Engineer: The target is a bacterial cupin domain-containing protein: MKYTHLNQQPTTKVSHNSAIDKQTMISSGQIDNLVYFSKACFPPGEIAAGHTHHDMTEVFFIDSGNGEFAINKQIIELTAGSCITIEPGDWHELRNTGDKPLKVTYFGLLTPVNC

The starting binder is a nanobody (VHH): QVQLQESGGGLVMTGGSLRLSCAVSGRAFSNKIVAWFRQAPGKEREFVSGMYVYSGRTYSADSVKDRFTISRDKTKNTVYLQMNSLKPEDTAVYYCAAVYYTEDTDPYSESSYDYWGQGTQVTVSS

Co-folded model of the target and the binder:
């Protein structure tokens, strides 16, 4: 059994925008195939710049706030309770388009690709 | 925690072949990126070939991509480097390195790798 608490996790930054705080509750290497299990808090107007992962599936759950997920050439409006799966190869950019913090819980799973 | 043990080095003639092995200990073998680096006398250590263990996706330096093949055996937690058409300039100490995959990992940079083996000598004679 493993126990952690969010308040005991160090605050780091989202790699695509240093204005966005994240806390990782489970790190890579602790559970087979799990890359991370984290929460992030986007201040109003902040964006995690668009990027692509080739070896990972990501799942994002919106805890609170409003925003947009640009995924390839589609825009998905986000509200609390939104759940988005980003598959390997999907270009994706998460945007807080609201006036309140956008809080998300998200995790990554290693995923096979053709090679 | 994670320990790496290289084997398979030795002396070989130009044009010959060798297969290096890297036995990887520790949990979550599949969550690792495993790579081979080499250091020739008087030179800096350089990237050779690497693998995302889960997917099997590989990447190699341009100088070796047509001659060296990286592979894995998940049942033995082992990564292999098959080196063909060896040249004298391939003479070096070969190191196995590993790290747990993260979104920020630069797989070509030696600074990304947390765990290193002791190295195995490969000597290619004329």
């Amino acid at each position: 059994m493993k126990y952690t608490h969010l308040n005991q996790q160090p605050t780091t930054k989202v790699s695509h925008n240093s204005a966005i705080d994240k806390q990782t509750m489970i790190s890579s290497g602790q559970i087979d195939n799990l890359v991370y299990f984290s929460k992030a808090c986007f201040p109003p107007g902040e964006i995690a710049a668009g990027h692509t992962h080739h070896d990972m599936t990501e799942v994002f759950f919106i805890d609170s706030g409003n925003g947009e997920f640009a995924i390839n050439k589609q825009i998905i409006e986000l509200t609390a309770g939104s759940c988005i799966t980003i598959e390997p190869g999907d270009w994706h950019e998460l945007r807080n388009t609201g006036d309140k913090p956008l809080k998300v819980t998200y995790f990554g799973l290693l995923t096979p690709v053709n090679c | 925690q994670v320990q790496l043990q290289e084997s398979g080095g030795g002396l070989v003639m130009t044009g010959g072949s060798l297969r290096l092995s890297c036995a990887v200990s520790g949990r979550a073998f599949s969550n690792k990126i495993v790579a081979w680096f080499r250091q020739a006398p008087g030179k800096e250590r350089e990237f050779v070939s690497g693998m995302y263990v889960y997917s099997g996706r590989t990447y190699s330096a341009d100088s070796v991509k047509d001659r060296f093949t990286i592979s894995r055996d998940k049942t033995k937690n082992t990564v292999y480097l098959q080196m063909n058409s060896l040249k004298p300039e391939d003479t070096a100490v070969y190191y196995c390195a590993a790290v747990y995959y993260t979104e920020d990992t630069d797989p070509y940079s030696e600074s990304s790798y947390d765990y290193w083996g002791q190295g195995t000598q490969v000597t290619v004679s004329s």

With residues numbered sequentially along each chain, how does the nanobody sit?

Analyst: All structures and binding effects here are computed, not measured. In CDR1, binder N31 hydrogen-bonds to the backbone of target I31, N33 and L34, while R27 and A28 lie by target G29. In CDR2, Y52, S55 and R57 gather around target D55, and Y54 rests on target N33 and the L110 to P112 stretch. In CDR3, Y100 and Y101 meet target S28, with Y101 also reaching target V35, D55, M56 and L110.

Engineer: The first mutant is A28S/S30G/Y54F/E103P. Binder A28 rests on target G29, S30 grazes target L110, Y54 sits as you describe, and E103 is near the like charge of target E58. Do these edits weaken binding?

Analyst: No, they are predicted to strengthen it, and this mutant becomes the incumbent. Binder S28 hydrogen-bonds to target D32 and the G29 backbone, and P103 settles against target Y36 and M56. G30 and F54 keep their predecessors' contacts, while binder N31 loses its bond to target I31. New hydrogen bonds and relief of charge repulsion may both help, but no single edit can take the credit.

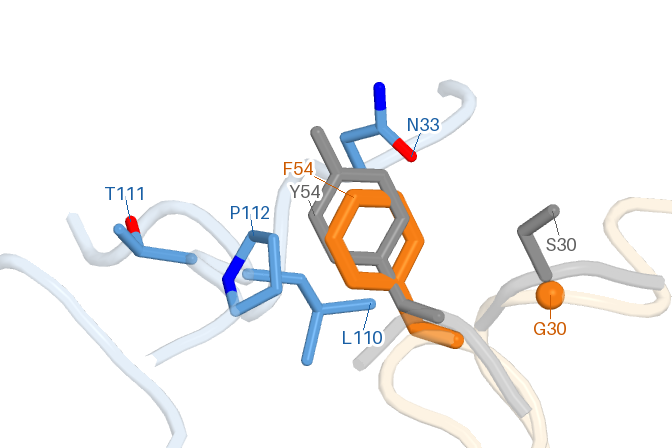
Binder Y54F and S30G near target N33, L110, T111 and P112, with old side chains gray, new ones orange and target residues blue. The close-ups each come from a single predicted structure, whose polar contacts are dashed; only those that persist from model to model count as bonds in the text.

Engineer: In the incumbent, binder S55 only brushes target D55 and C115. Tighter or looser binding after S55G?

Analyst: Neither, really, in the prediction, so the incumbent stays. Glycine makes no lasting contact, and the serine apparently contributes little here.

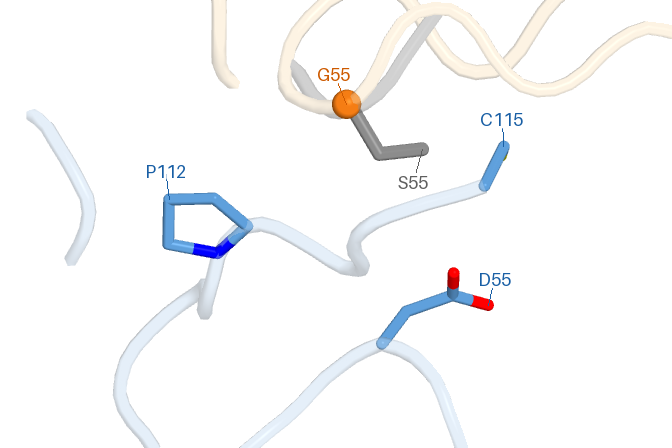
Binder S55G with target D55, P112 and C115.

Engineer: Binder S28 bonds to target G29 and D32, Y52 leans on target D55, Y100 covers target S28 and G29, and P103 meets target Y36 and M56. Predict the consequence of S28G/Y52W/Y100G/P103L for target engagement.

Analyst: Probably much weaker engagement. The mutant has no reliable placement, so its contacts cannot be read. Two glycines strip away contacting side chains while tryptophan and leucine add bulk, and any of these could be responsible.

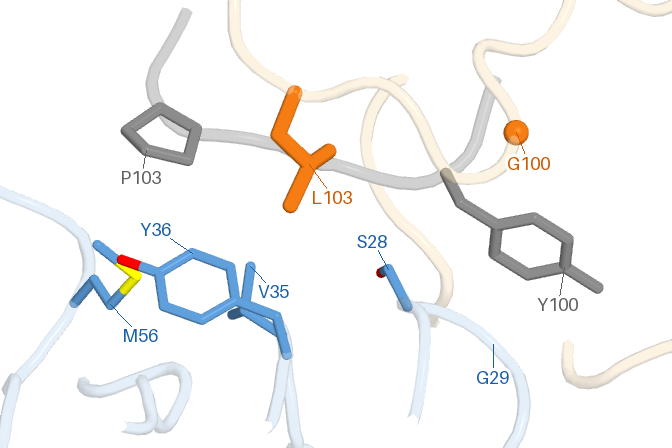
Binder P103L and Y100G, laid onto the incumbent's pose, with target S28, G29, V35, Y36 and M56.

Engineer: Next is N31F/F54L/R57H/Y101V. Binder N31 bonds to the target's N33 and L34 backbone, F54 lies on target N33 and L110 to P112, and R57 forms a salt bridge with target D55. Y101 touches target V35, D55, M56 and L110, with a backbone bond to target S28. Does this mutant gain or lose affinity?

Analyst: It loses a great deal of predicted affinity, and where it would sit is uncertain. Phenylalanine cannot make asparagine's side-chain hydrogen bonds, histidine is mostly uncharged, and leucine and valine cover less than the rings they replace. The damage cannot be divided among them.

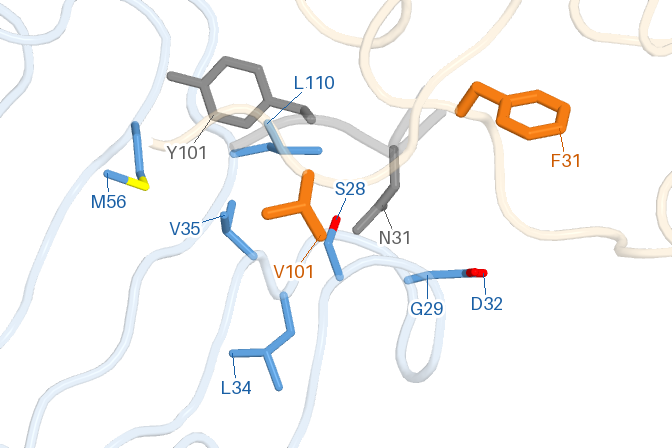
Binder Y101V and N31F, overlaid on the incumbent's pose, with target S28, G29, D32, L34, V35, M56 and L110.

Engineer: Binder Y100 lies across target S28 and G29. Does Y100A weaken binding?

Analyst: Yes, it is expected to. Alanine reaches only target S28, and although binder N31 picks up contacts with target I31 and D32, they do not compensate. Glycine leaves the target's backbone exposed, so a broad ring probably covers this spot better than a methyl group.

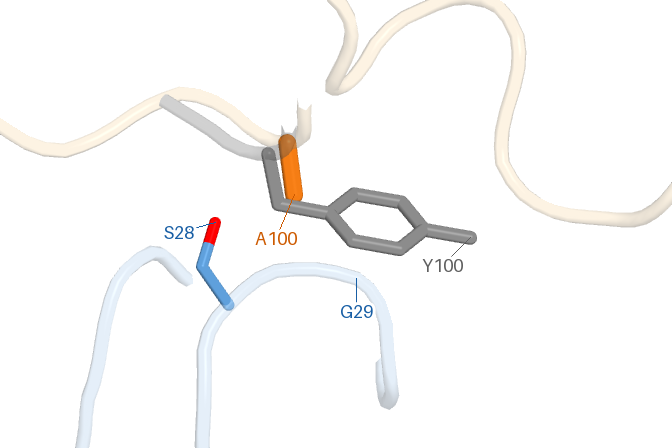
Binder Y100A with target S28 and G29.

Engineer: Binder R57 has that salt bridge to target D55. Tighter or looser after R57K?

Analyst: Modelled binding is about the same, and the incumbent stands. Lysine holds no steady contact, and binder Y101 slips off target M56. The bridge itself seems dispensable, perhaps because lysine keeps a positive charge near the aspartate.

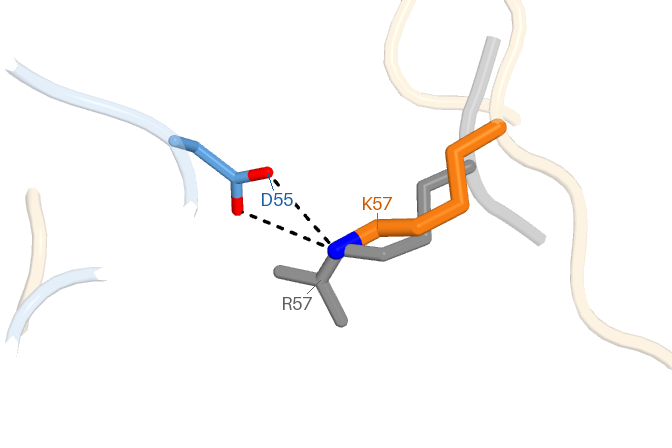
Binder R57K with target D55.

Engineer: Binder Y52 rests against target D55. What do you predict for engagement with Y52L?

Analyst: Probably stronger engagement, making this the new incumbent. Leucine touches target L110 as well as D55, though binder Y101 gives up target D55 and M56. A compact, branched hydrocarbon plausibly fits against the target's leucine better than the long tyrosine ring.

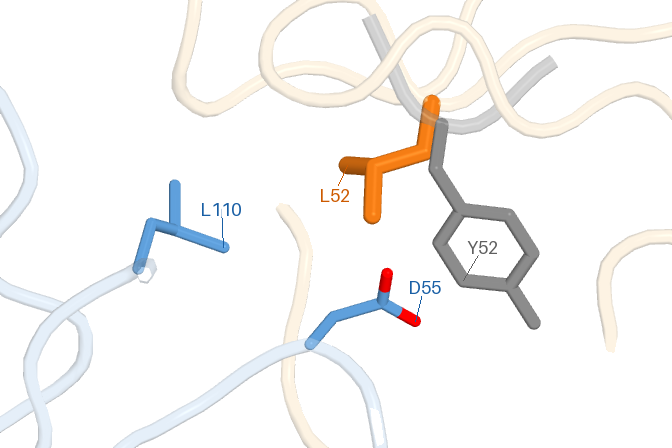
Binder Y52L with target D55 and L110.

Engineer: Starting from that leucine, with its contacts to target D55 and L110, explain whether L52H gains or loses affinity.

Analyst: It loses affinity in the model. Histidine hydrogen-bonds to target D55 but leaves L110. Both rings tried alone here miss L110 and trail leucine, suggesting that this nonpolar contact is worth more than a polar bond, which must compete with water.

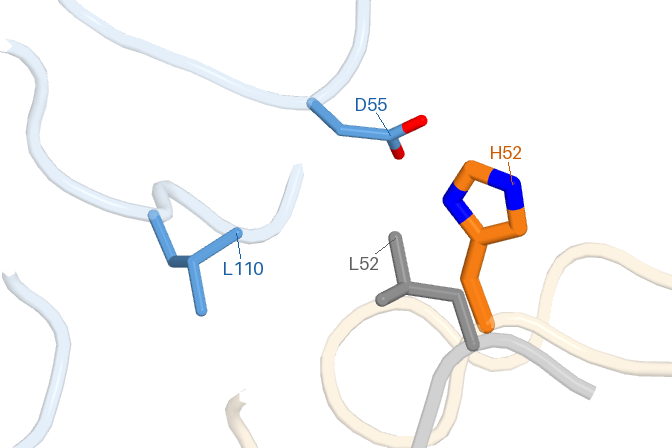
Binder L52H with target D55 and L110.

Engineer: Binder R27 is near the like charge of target K2, and S28 bonds to target G29 and D32. P103 now touches target Y36, H53 and M56, and D104 bonds to target S15. Does R27I/S28T/P103V/D104S weaken binding?

Analyst: Yes, severely, by the prediction, and no trustworthy pose emerges. Any benefit from removing the repulsion is outweighed. Threonine may crowd position 28, valine lacks proline's backbone constraint, and serine may not reach target S15, but these possibilities cannot be separated.

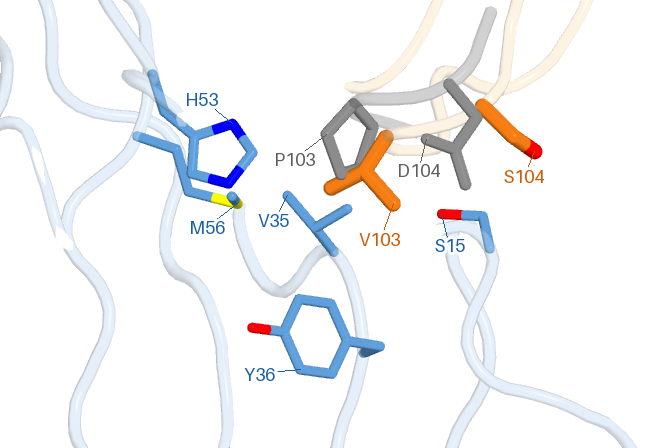
Binder P103V and D104S with target S15, V35, Y36, H53 and M56.

Engineer: Binder S112, in CDR3, has no regular contact with the target. Tighter or looser after S112D?

Analyst: Neither, as computed, so the edit is not kept. Aspartate finds no partner either, and its charge is presumably too distant to matter.

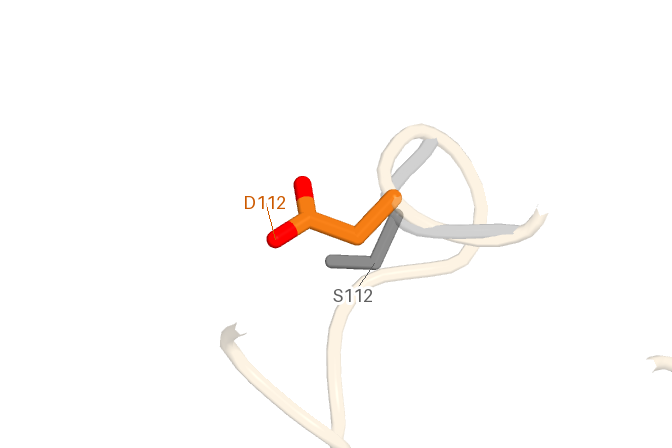
Binder S112D, with no target residue close enough to draw.

Engineer: Now N31F/L52K/F54K/S55Q. Binder N31 bonds to target S28 and the N33 and L34 backbone, L52 and F54 flank target L110, and S55 currently bonds to target D55. Predict the effect on engagement.

Analyst: Probably far weaker engagement, with no dependable placement. The edits put charges where nonpolar side chains meet target L110, and a bulky ring where an amide meets backbone. Either could be costly, though neither is isolated.

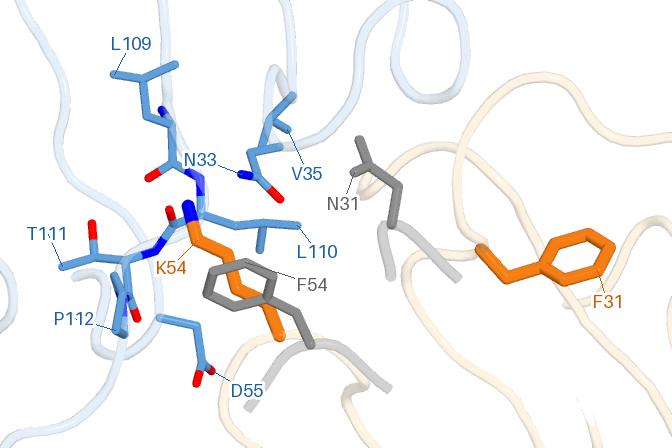
Binder N31F and F54K, laid onto the incumbent's pose, with target N33, V35, D55 and L109 to P112.

Engineer: Binder K32, in CDR1, makes no consistent target contact. Does K32L gain or lose affinity against the incumbent?

Analyst: It gains predicted affinity and takes over as the incumbent. Leucine has no steady contact either, so the contacts do not explain the gain. It might support the loop that carries binder N31, but that is conjecture.

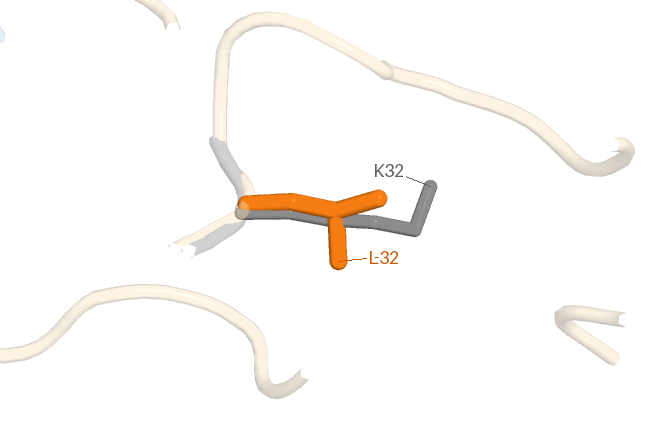
Binder K32L, with no target residue near enough to show.

Engineer: Binder S28 still hydrogen-bonds to target D32 and the G29 backbone. Does S28V weaken binding?

Analyst: Yes, the model says it does. Valine presses against target G29, I31 and D32, and binder S55 gains a contact with target V113, but both hydrogen bonds at position 28 disappear. A small hydroxyl probably suits these polar partners better than a hydrocarbon that shields them from water without bonding to them.

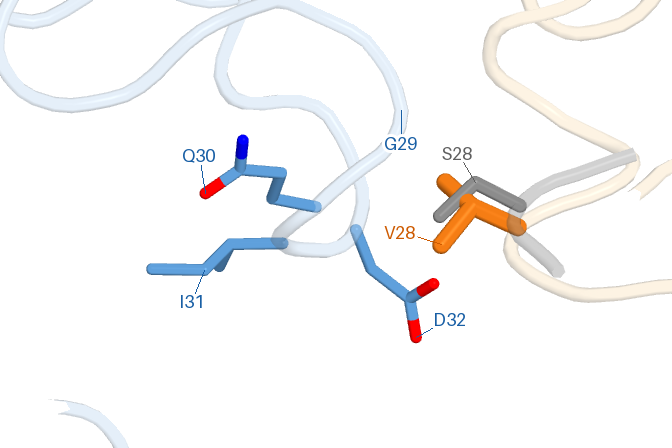
Binder S28V with target G29, Q30, I31 and D32.

Engineer: Binder N31 bonds to the backbone of target N33 and L34 and nestles against N33 and L110. Tighter or looser after N31H?

Analyst: Much looser, in the prediction. Histidine does make contacts, bonding to target S28 and the backbone of G29, I31 and N33. However, the bond to target L34 goes, and binder L52 comes off target L110. The larger ring may disturb a fit that asparagine's compact amide satisfies. Both mutants carrying phenylalanine here also fare badly, which is consistent, though they include other edits.

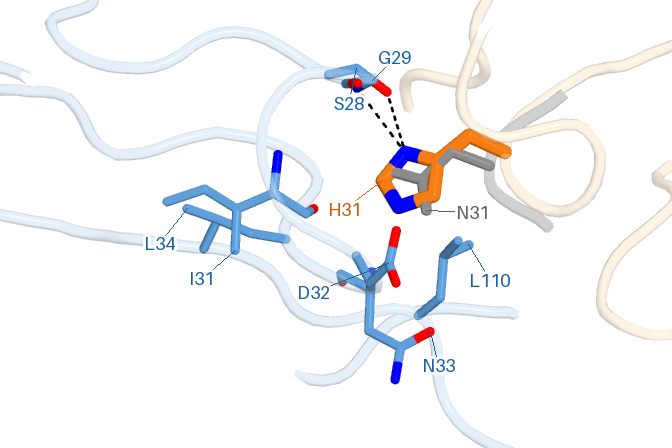
Binder N31H with target S28, G29, I31 to L34, and L110.

Engineer: S112D comes up again, now alongside binder L32, and the serine still has no stable target contact. What do you predict for engagement?

Analyst: Probably no change, and the incumbent remains. Aspartate again stays clear of the target, so the position seems indifferent to this swap in either background.

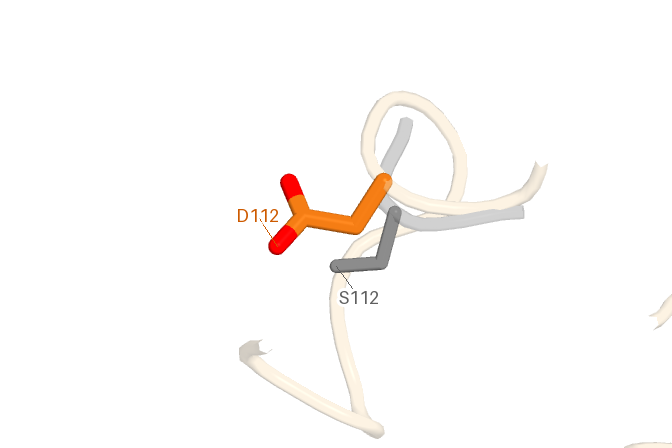
Binder S112D in the L32 background, with no target residue within drawing range.

Engineer: Binder R57 lies against target D55 and forms its salt bridge. Explain whether R57Y gains or loses affinity.

Analyst: It loses computed affinity. Tyrosine makes no persistent contact, but neither does lysine, which is tolerated. The likely difference is the positive charge that arginine and lysine both offer near target D55.

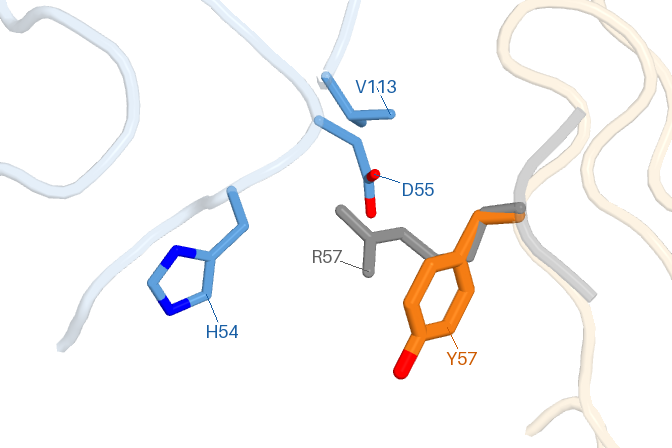
Binder R57Y with target H54, D55 and V113.

Engineer: Which design is best overall?

Analyst: The incumbent carrying A28S/S30G/K32L/Y52L/Y54F/E103P. It is predicted to bind far better than the start, and its modelled interface is confident.

Its sequence is: QVQLQESGGGLVMTGGSLRLSCAVSGRSFGNLIVAWFRQAPGKEREFVSGMLVFSGRTYSADSVKDRFTISRDKTKNTVYLQMNSLKPEDTAVYYCAAVYYTPDTDPYSESSYDYWGQGTQVTVSS

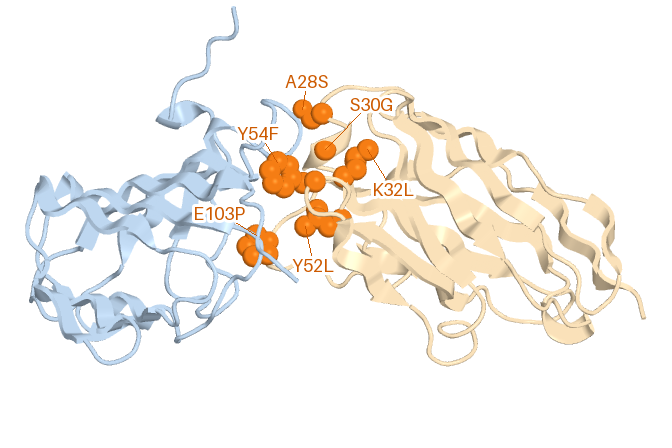
The whole final complex, with the target pale blue, the binder pale orange and side chains that differ from the start as orange spheres.

Engineer: What does this target want from a binder?

Analyst: The predictions favor small polar side chains against the target's G29 to L34 loop: serine at binder position 28 and, above all, asparagine at 31. They favor leucine at 52 against target L110, a broad ring at 100 over target S28 and G29, and a positive charge at 57 near target D55. Leucine at 32 also helps, for unclear reasons.

Binder F54, Y101 and P103 supply nonpolar contact along target V35, Y36, M56 and L110 to P112, and D104 bonds to target S15, though none is tested alone. Binder positions 55 and 112 tolerate the swaps tried.

The predictions argue against added bulk at binder 28 or 31, trimming the ring at 100, replacing leucine 52 with a polar ring, and trading the charge at 57 for tyrosine.